User: The target is an ABM domain-containing protein from the Terrabacteria group.

Target sequence: MSLTVNLYYTGKNRSARKFAEEMESSGVADRIRKEPGNEKYEYFIPLDDPETILLIDSWKNQESLDAHHASPMMQELADLRKKYDLHMRVERYISDENGIPSSDQKFIRK

Starting nanobody sequence: DVQLQASGGGSVQAGGSLRLSCVASQNILSYYVFGWYRQVPGSQRERVALIGSSILQYAGSVEGRFTISRDNAKNSIYLQMNNLKPEDSAVYYCRAANYEVYWGQGTQVTVSS

Here is the predicted structure of the unmutated complex.
């Protein structure tokens, strides 16, 4: 069952944005995207909060997420969060296995 | 913050056994990946064993001799070390990881021949 984690990183003086930029420029984000079972790893900026970055972090199953958390890369992430003095709020979701009901598809403009 | 307290180290003869314990300050066992790592002076920390909700792994050098387990009621992770060898001598650290990484302080294991 797919898992999605929303991680909200908040800092000061745009440090959360700088963190996300370094995650991309260093290649760490791309390496995570290539890990087995990663389905999404995307950064977003809330419209009214320039000090917060949202990471949407999706995995095929708990086993894939466990393997990611066991990896040496987690220390790189922890070190970067400390470098930018970030605070983190986390929301965890389980995917609806049935997805979008077919009756709803007619209301989605494609 | 989560605090981890490792204990159970000591001195034993080769072939002996020790049980390491790691107690977490909060109930985090359901979603965290826990690990035991070891380090000798001058080397990097080496992964020994991992346990999570969907993962159970051992380093090849300890497979069949060491067993990682957890007791959710006690917020505890254990490493049962059997048939100890002098090369198992190290400082042992517990680690908990989810979206954050936490390390316990080390506990010394010394195995004499």

Expert: All structures and outcomes here are computed predictions, not laboratory measurements.

User: With residues numbered sequentially along each chain, what do S53F, S54L and I55R do in the binder's CDR2?

Expert: This design comes out far behind the starting nanobody, our reference, in the prediction. Originally, Ser53 and Ser54 make backbone hydrogen bonds to the target's helical Asp66, and Ile55 rests against it. The variant has no reliable pose; three larger side chains may crowd this helix.

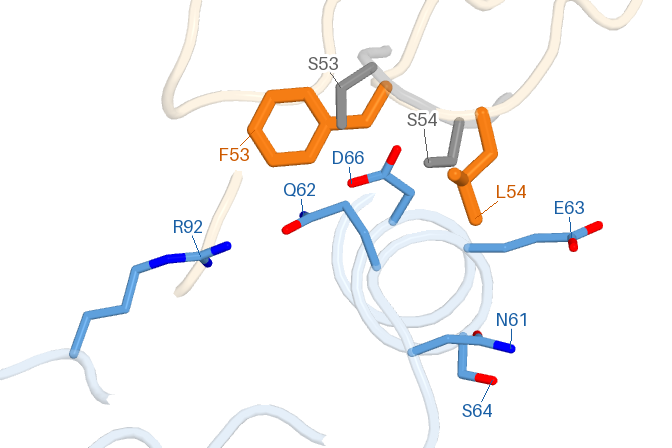
S54L and S53F are overlaid on the earlier pose, with old side chains gray, new ones orange and target residues, including Gln62, Glu63 and Asp66, blue. In every panel, a dashed line is a polar contact in that particular model; the text follows the consensus of the predictions, so the two can differ.

User: What about Y31W, I55Y and Y99F?

Expert: The predicted effect is negative. In the reference, Tyr31 touches target Arg92, while Tyr99 in CDR3 nestles among target Val5, Leu7, His69, Met88 and Val90. Phenylalanine keeps that ring without its hydroxyl, and the other substitutions add bulk, but no dependable pose shows which matters.

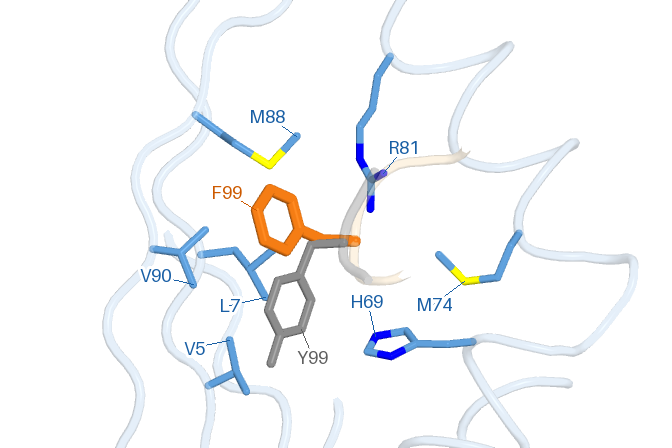
Y99F is shown with target Val5, Leu7, His69, Met88 and Val90.

User: How do V33N, Y99V and V101G fare?

Expert: They are computed to be strongly unfavorable. The binder's Val33 lies against target Asp66, His69 and Ala70, and its Val101 against target Met74 and Ala78. The new contacts are uncertain, but all three substitutions remove nonpolar surface, which probably costs packing.

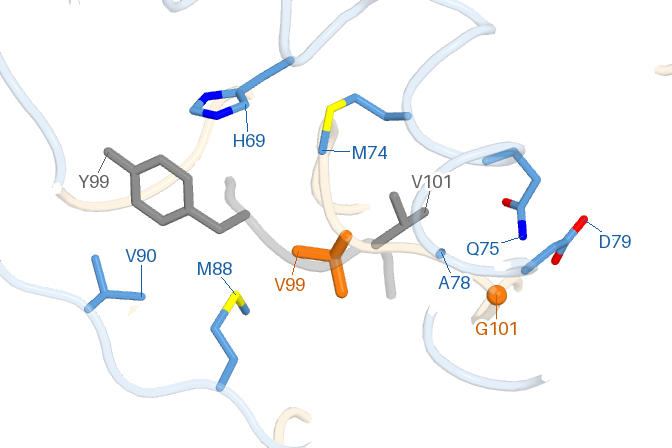
Y99V and V101G are overlaid on the earlier pose near target Met74, Ala78, Met88 and Val90.

User: And L50I, G52F and R95K?

Expert: The design falls far behind in the prediction. The reference's Leu50 touches target Ala70, Gly52 grazes target Asp66, and Arg95 hydrogen-bonds to the backbone of target His69. Phenylalanine may not fit, and the shorter lysine may miss that bond, though the variant cannot be placed confidently.

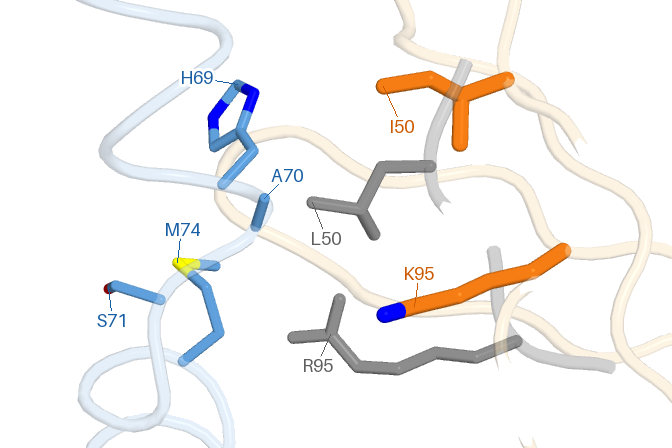
R95K and L50I appear beside target His69, Ala70, Ser71 and Met74.

User: What happens with V33A and N98G?

Expert: The predicted effect is strongly negative. Alanine trims the valine that meets the target helix, and glycine removes the Asn98 side chain that hydrogen-bonds to target His69. No trustworthy pose emerges, but both could loosen the fit around that histidine.

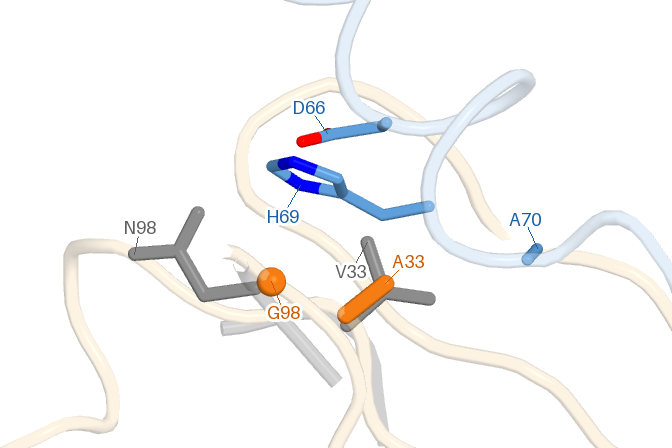
V33A and N98G are shown with target Asp66, His69 and Ala70.

User: What does Y31W do alongside E100Q?

Expert: The pair is computed to be highly unfavorable. Tryptophan enlarges the ring beside target Arg92, while glutamine neutralizes Glu100, which leans on target Met88. Both designs carrying Y31W lose, but neither isolates it or yields a clear pose, so the cause stays open.

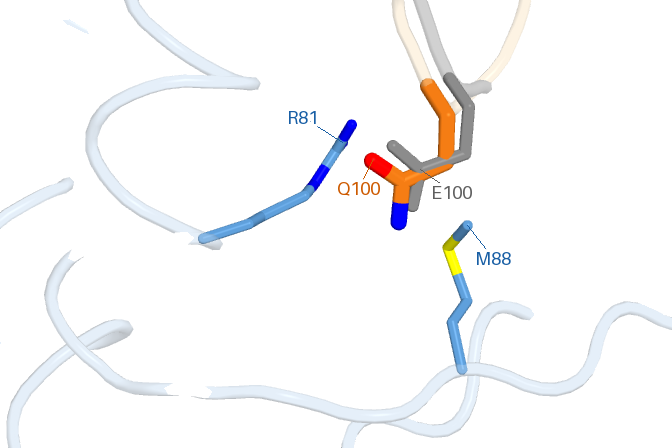
E100Q appears with target Arg81 and Met88.

User: How about G52E with N98Y?

Expert: This comes out far behind in the prediction. Glutamate puts a negative charge near target Asp66, and tyrosine replaces the compact amide bonded to target His69. Repulsion and crowding are plausible, although the new geometry is unresolved.

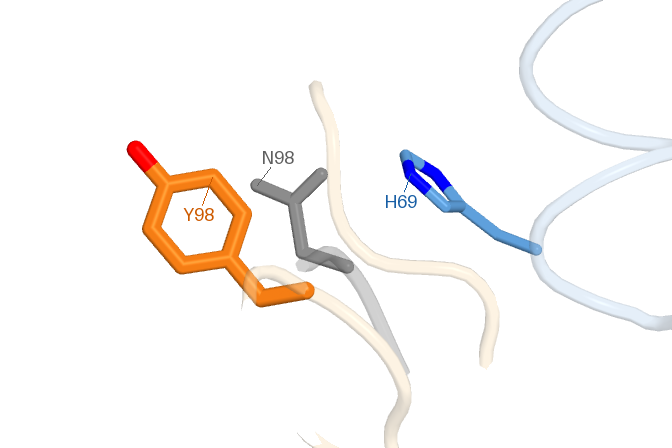
N98Y is overlaid on the earlier pose beside target His69.

User: What do S54A and E100D do?

Expert: The design comes out ahead in the prediction and becomes the reference, carrying both substitutions forward. Ala54 keeps serine's contacts with target Gln62 and Glu63 and its backbone bond to target Asp66, which needs no hydroxyl. Asp100 trades packing against target Met88 for a salt bridge with target Arg81, and the binder's Ile55 now also touches target Glu63. Either substitution could account for the gain.

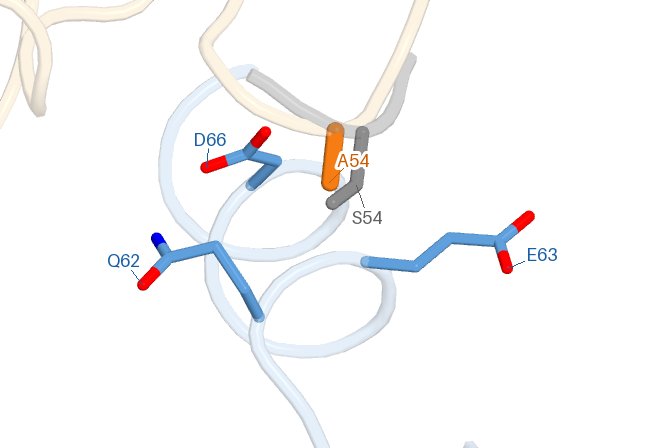
S54A is shown with target Gln62, Glu63 and Asp66.

User: What about L50N, S53G and R95E?

Expert: Their predicted effect is strongly negative. The reference's Leu50 and Arg95 both touch target Ala70. Asparagine makes that contact polar, glutamate cannot donate arginine's hydrogen bond to the target His69 backbone, and glycine may loosen CDR2. These are inferences, since the variant lacks a reliable pose.

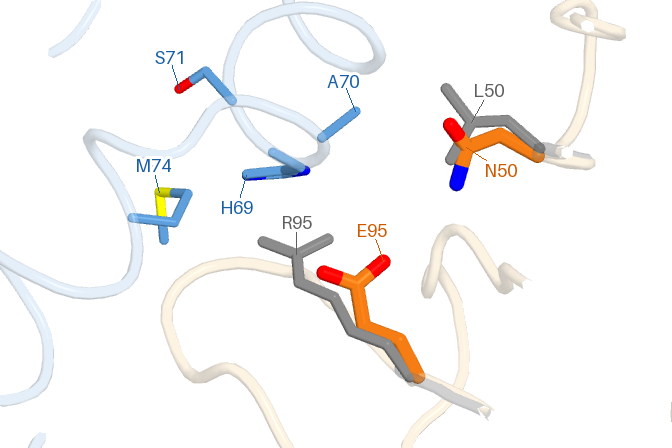
R95E and L50N are overlaid on the earlier pose near target His69, Ala70 and Ser71.

User: And V33R with G52Y?

Expert: They are computed to be very unfavorable. Both replace small binder residues near target Asp66 with large ones. Arginine could in principle pair with that aspartate, but no convincing arrangement appears, perhaps for lack of room.

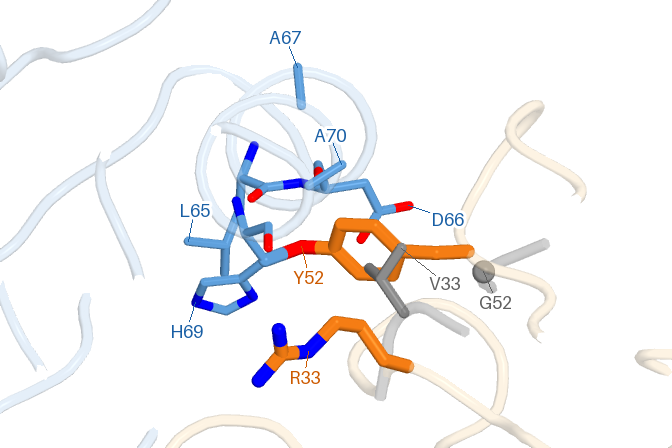
V33R and G52Y appear beside target Asp66, Ala67, His69 and Ala70.

User: How do V33F, A54N and R95N compare?

Expert: The prediction puts them far behind the reference. Phenylalanine adds bulk where valine meets the target helix, Asn54 enlarges the residue beside target Gln62 and Glu63, and Asn95 is probably too short to reach the target His69 backbone. Where they would settle is unclear.

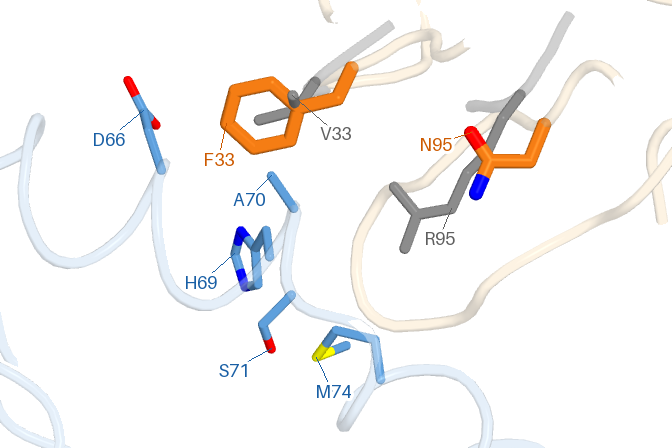
V33F and R95N are shown with target Asp66, His69, Ala70 and Ser71.

User: What comes of V33H and Y99K?

Expert: The predicted effect is large and negative. The reference's Tyr99 covers target Leu7, Met88 and Val90 and makes a backbone hydrogen bond to target Arg81. Lysine's charge likely suits neither that greasy patch nor the arginine, and histidine may crowd the helix, but no firm pose separates these explanations.

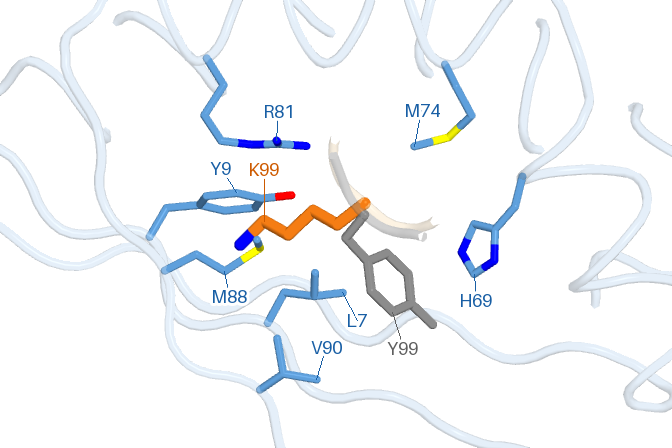
Y99K is overlaid on the earlier pose among target Leu7, Arg81, Met88 and Val90.

User: What about L29V, S53R and L56I?

Expert: They are computed to be favorable, and all three join the reference. Arg53 retains the backbone bond to target Asp66 and adds packing against target Gln62, despite lying near the like-charged target Arg92. Binder positions 29 and 56 make no lasting target contact before or after.

Meanwhile, the binder's Arg95 loses its packing against target Ala70, Tyr99 lets go of target Val5, and Asp100 loses its salt bridge. The new packing may help, but the contacts do not fully explain the gain.

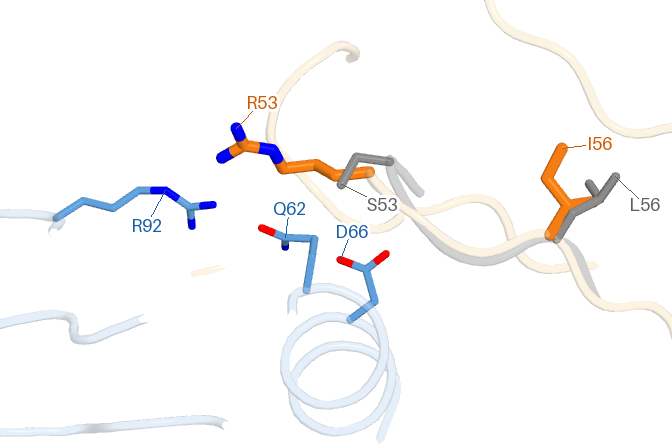
S53R and L56I are shown with target Gln62, Asp66 and Arg92.

User: How do S30D and Y31R fare?

Expert: The design comes out about level in the prediction, so the reference stays. Neither CDR1 position steadily touches the target in the current reference or the variant, which may be why the new charges matter little.

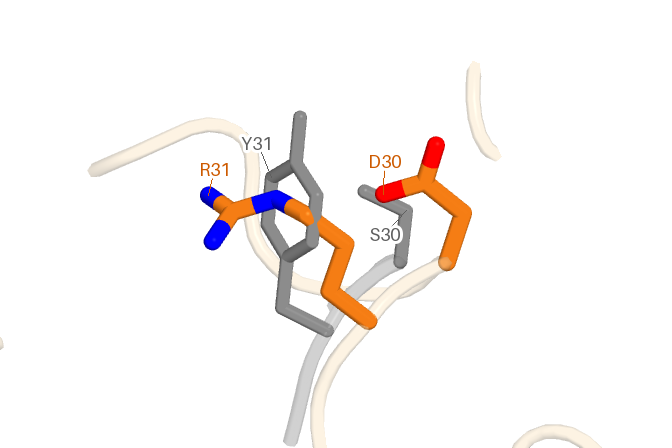
S30D and Y31R are shown, with no target residue close enough to draw.

User: And S30D with Q57E?

Expert: The predicted effect is roughly neutral, and neither is kept. Like the residues they replace, both acidic side chains lack a consistent partner on the target.

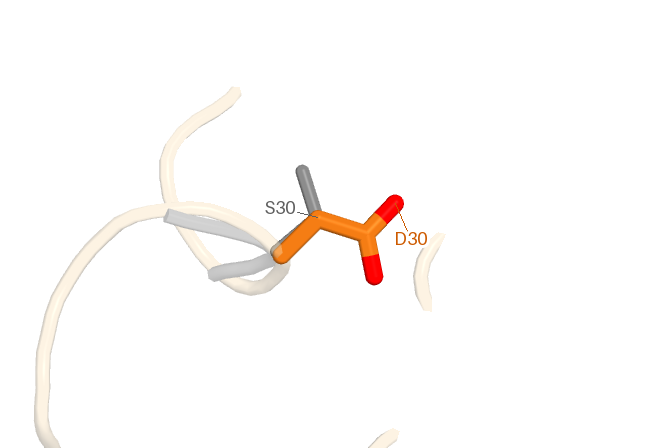
S30D appears without any target residue in drawing range.

User: What about Y31R with Q57E?

Expert: This is computed to make little difference, leaving the reference unchanged. Neither position engages the target steadily, before or after. Elsewhere, the binder's Arg95 regains packing against target Ala70 while Asn98 loses its hydrogen bond to target His69, shifts that may offset each other.

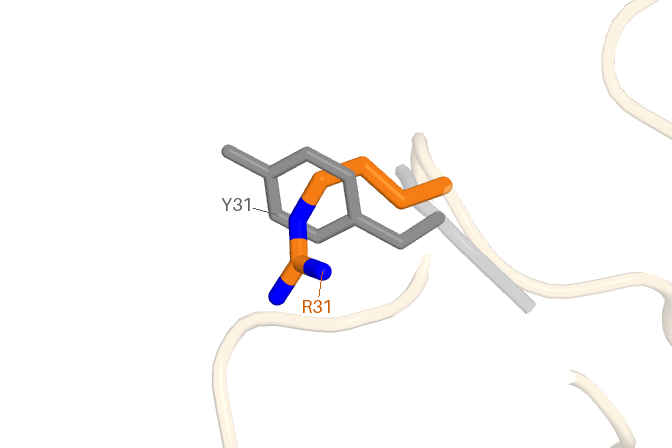
Y31R is shown, with no target residue near enough to include.

User: What do Q57E, D100E and V101F do?

Expert: The design comes out behind in the prediction. Glu57 still finds no steady partner, Glu100 rests on target Met88, which aspartate only brushes, and Phe101 meets target Met74, Gln75 and Ala78 just as valine does. The binder's Tyr99 gains contact with target Val5 and His69, but Arg95 loses a hydrogen bond to the backbone of target Ser71. The larger side chains may displace CDR3, though neither is tested alone.

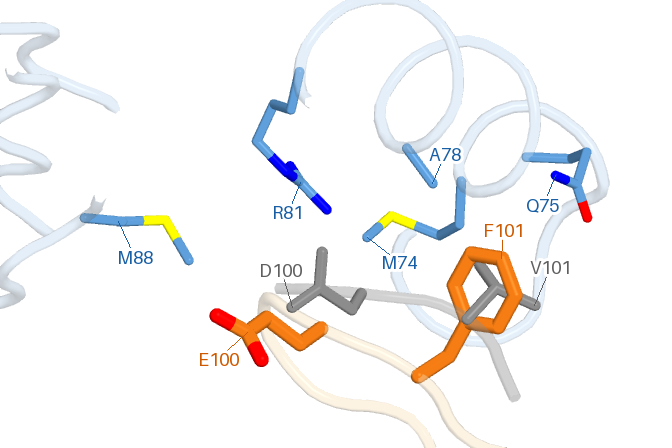
V101F and D100E appear with target Met74, Gln75, Ala78, Arg81 and Met88.

User: Which design is best overall?

Expert: The one carrying L29V, S53R, S54A, L56I and E100D comes out far ahead of the start in the prediction, with moderate confidence in its modelled interface.

Its sequence is: DVQLQASGGGSVQAGGSLRLSCVASQNIVSYYVFGWYRQVPGSQRERVALIGRAIIQYAGSVEGRFTISRDNAKNSIYLQMNNLKPEDSAVYYCRAANYDVYWGQGTQVTVSS

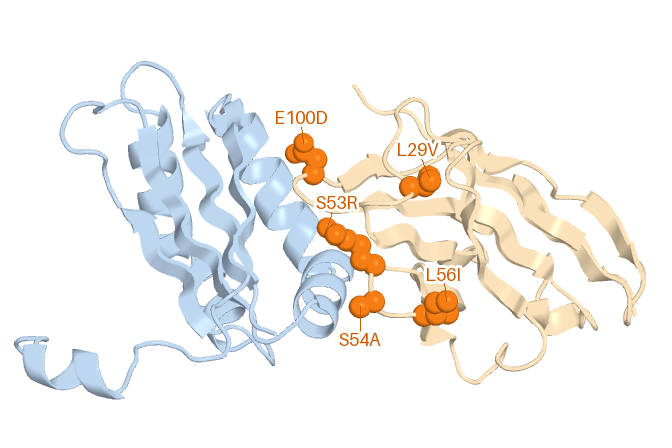
The whole final complex shows the target in pale blue and the binder in pale orange, with side chains that differ from the start as orange spheres.

User: What does this target want from a binder?

Expert: The predictions favor aliphatic side chains, Val33 and Leu50, against the target helix around Ala70, and a CDR2 whose backbone at positions 53 to 55 bonds to target Asp66. There, a long arginine fits at 53, a small residue at 54 and isoleucine at 55.

In CDR3, they favor the hydrogen-bonding Arg95 for the backbone of target His69 and Ser71, and Asn98 for that same histidine. Aromatic Tyr99 suits the target's hydrophobic Leu7, Met88 and Val90, and compact Val101 suits its Met74 and Ala78. Aspartate fits at binder position 100, though its salt bridge appears dispensable.

Designs fare poorly when they replace Val33, enlarge Gly52, or give up Arg95, Asn98 or Tyr99, while the charges tried at binder positions 30, 31 and 57 offer no predicted gain. Because the substitutions always come in groups, each single-position preference remains an inference.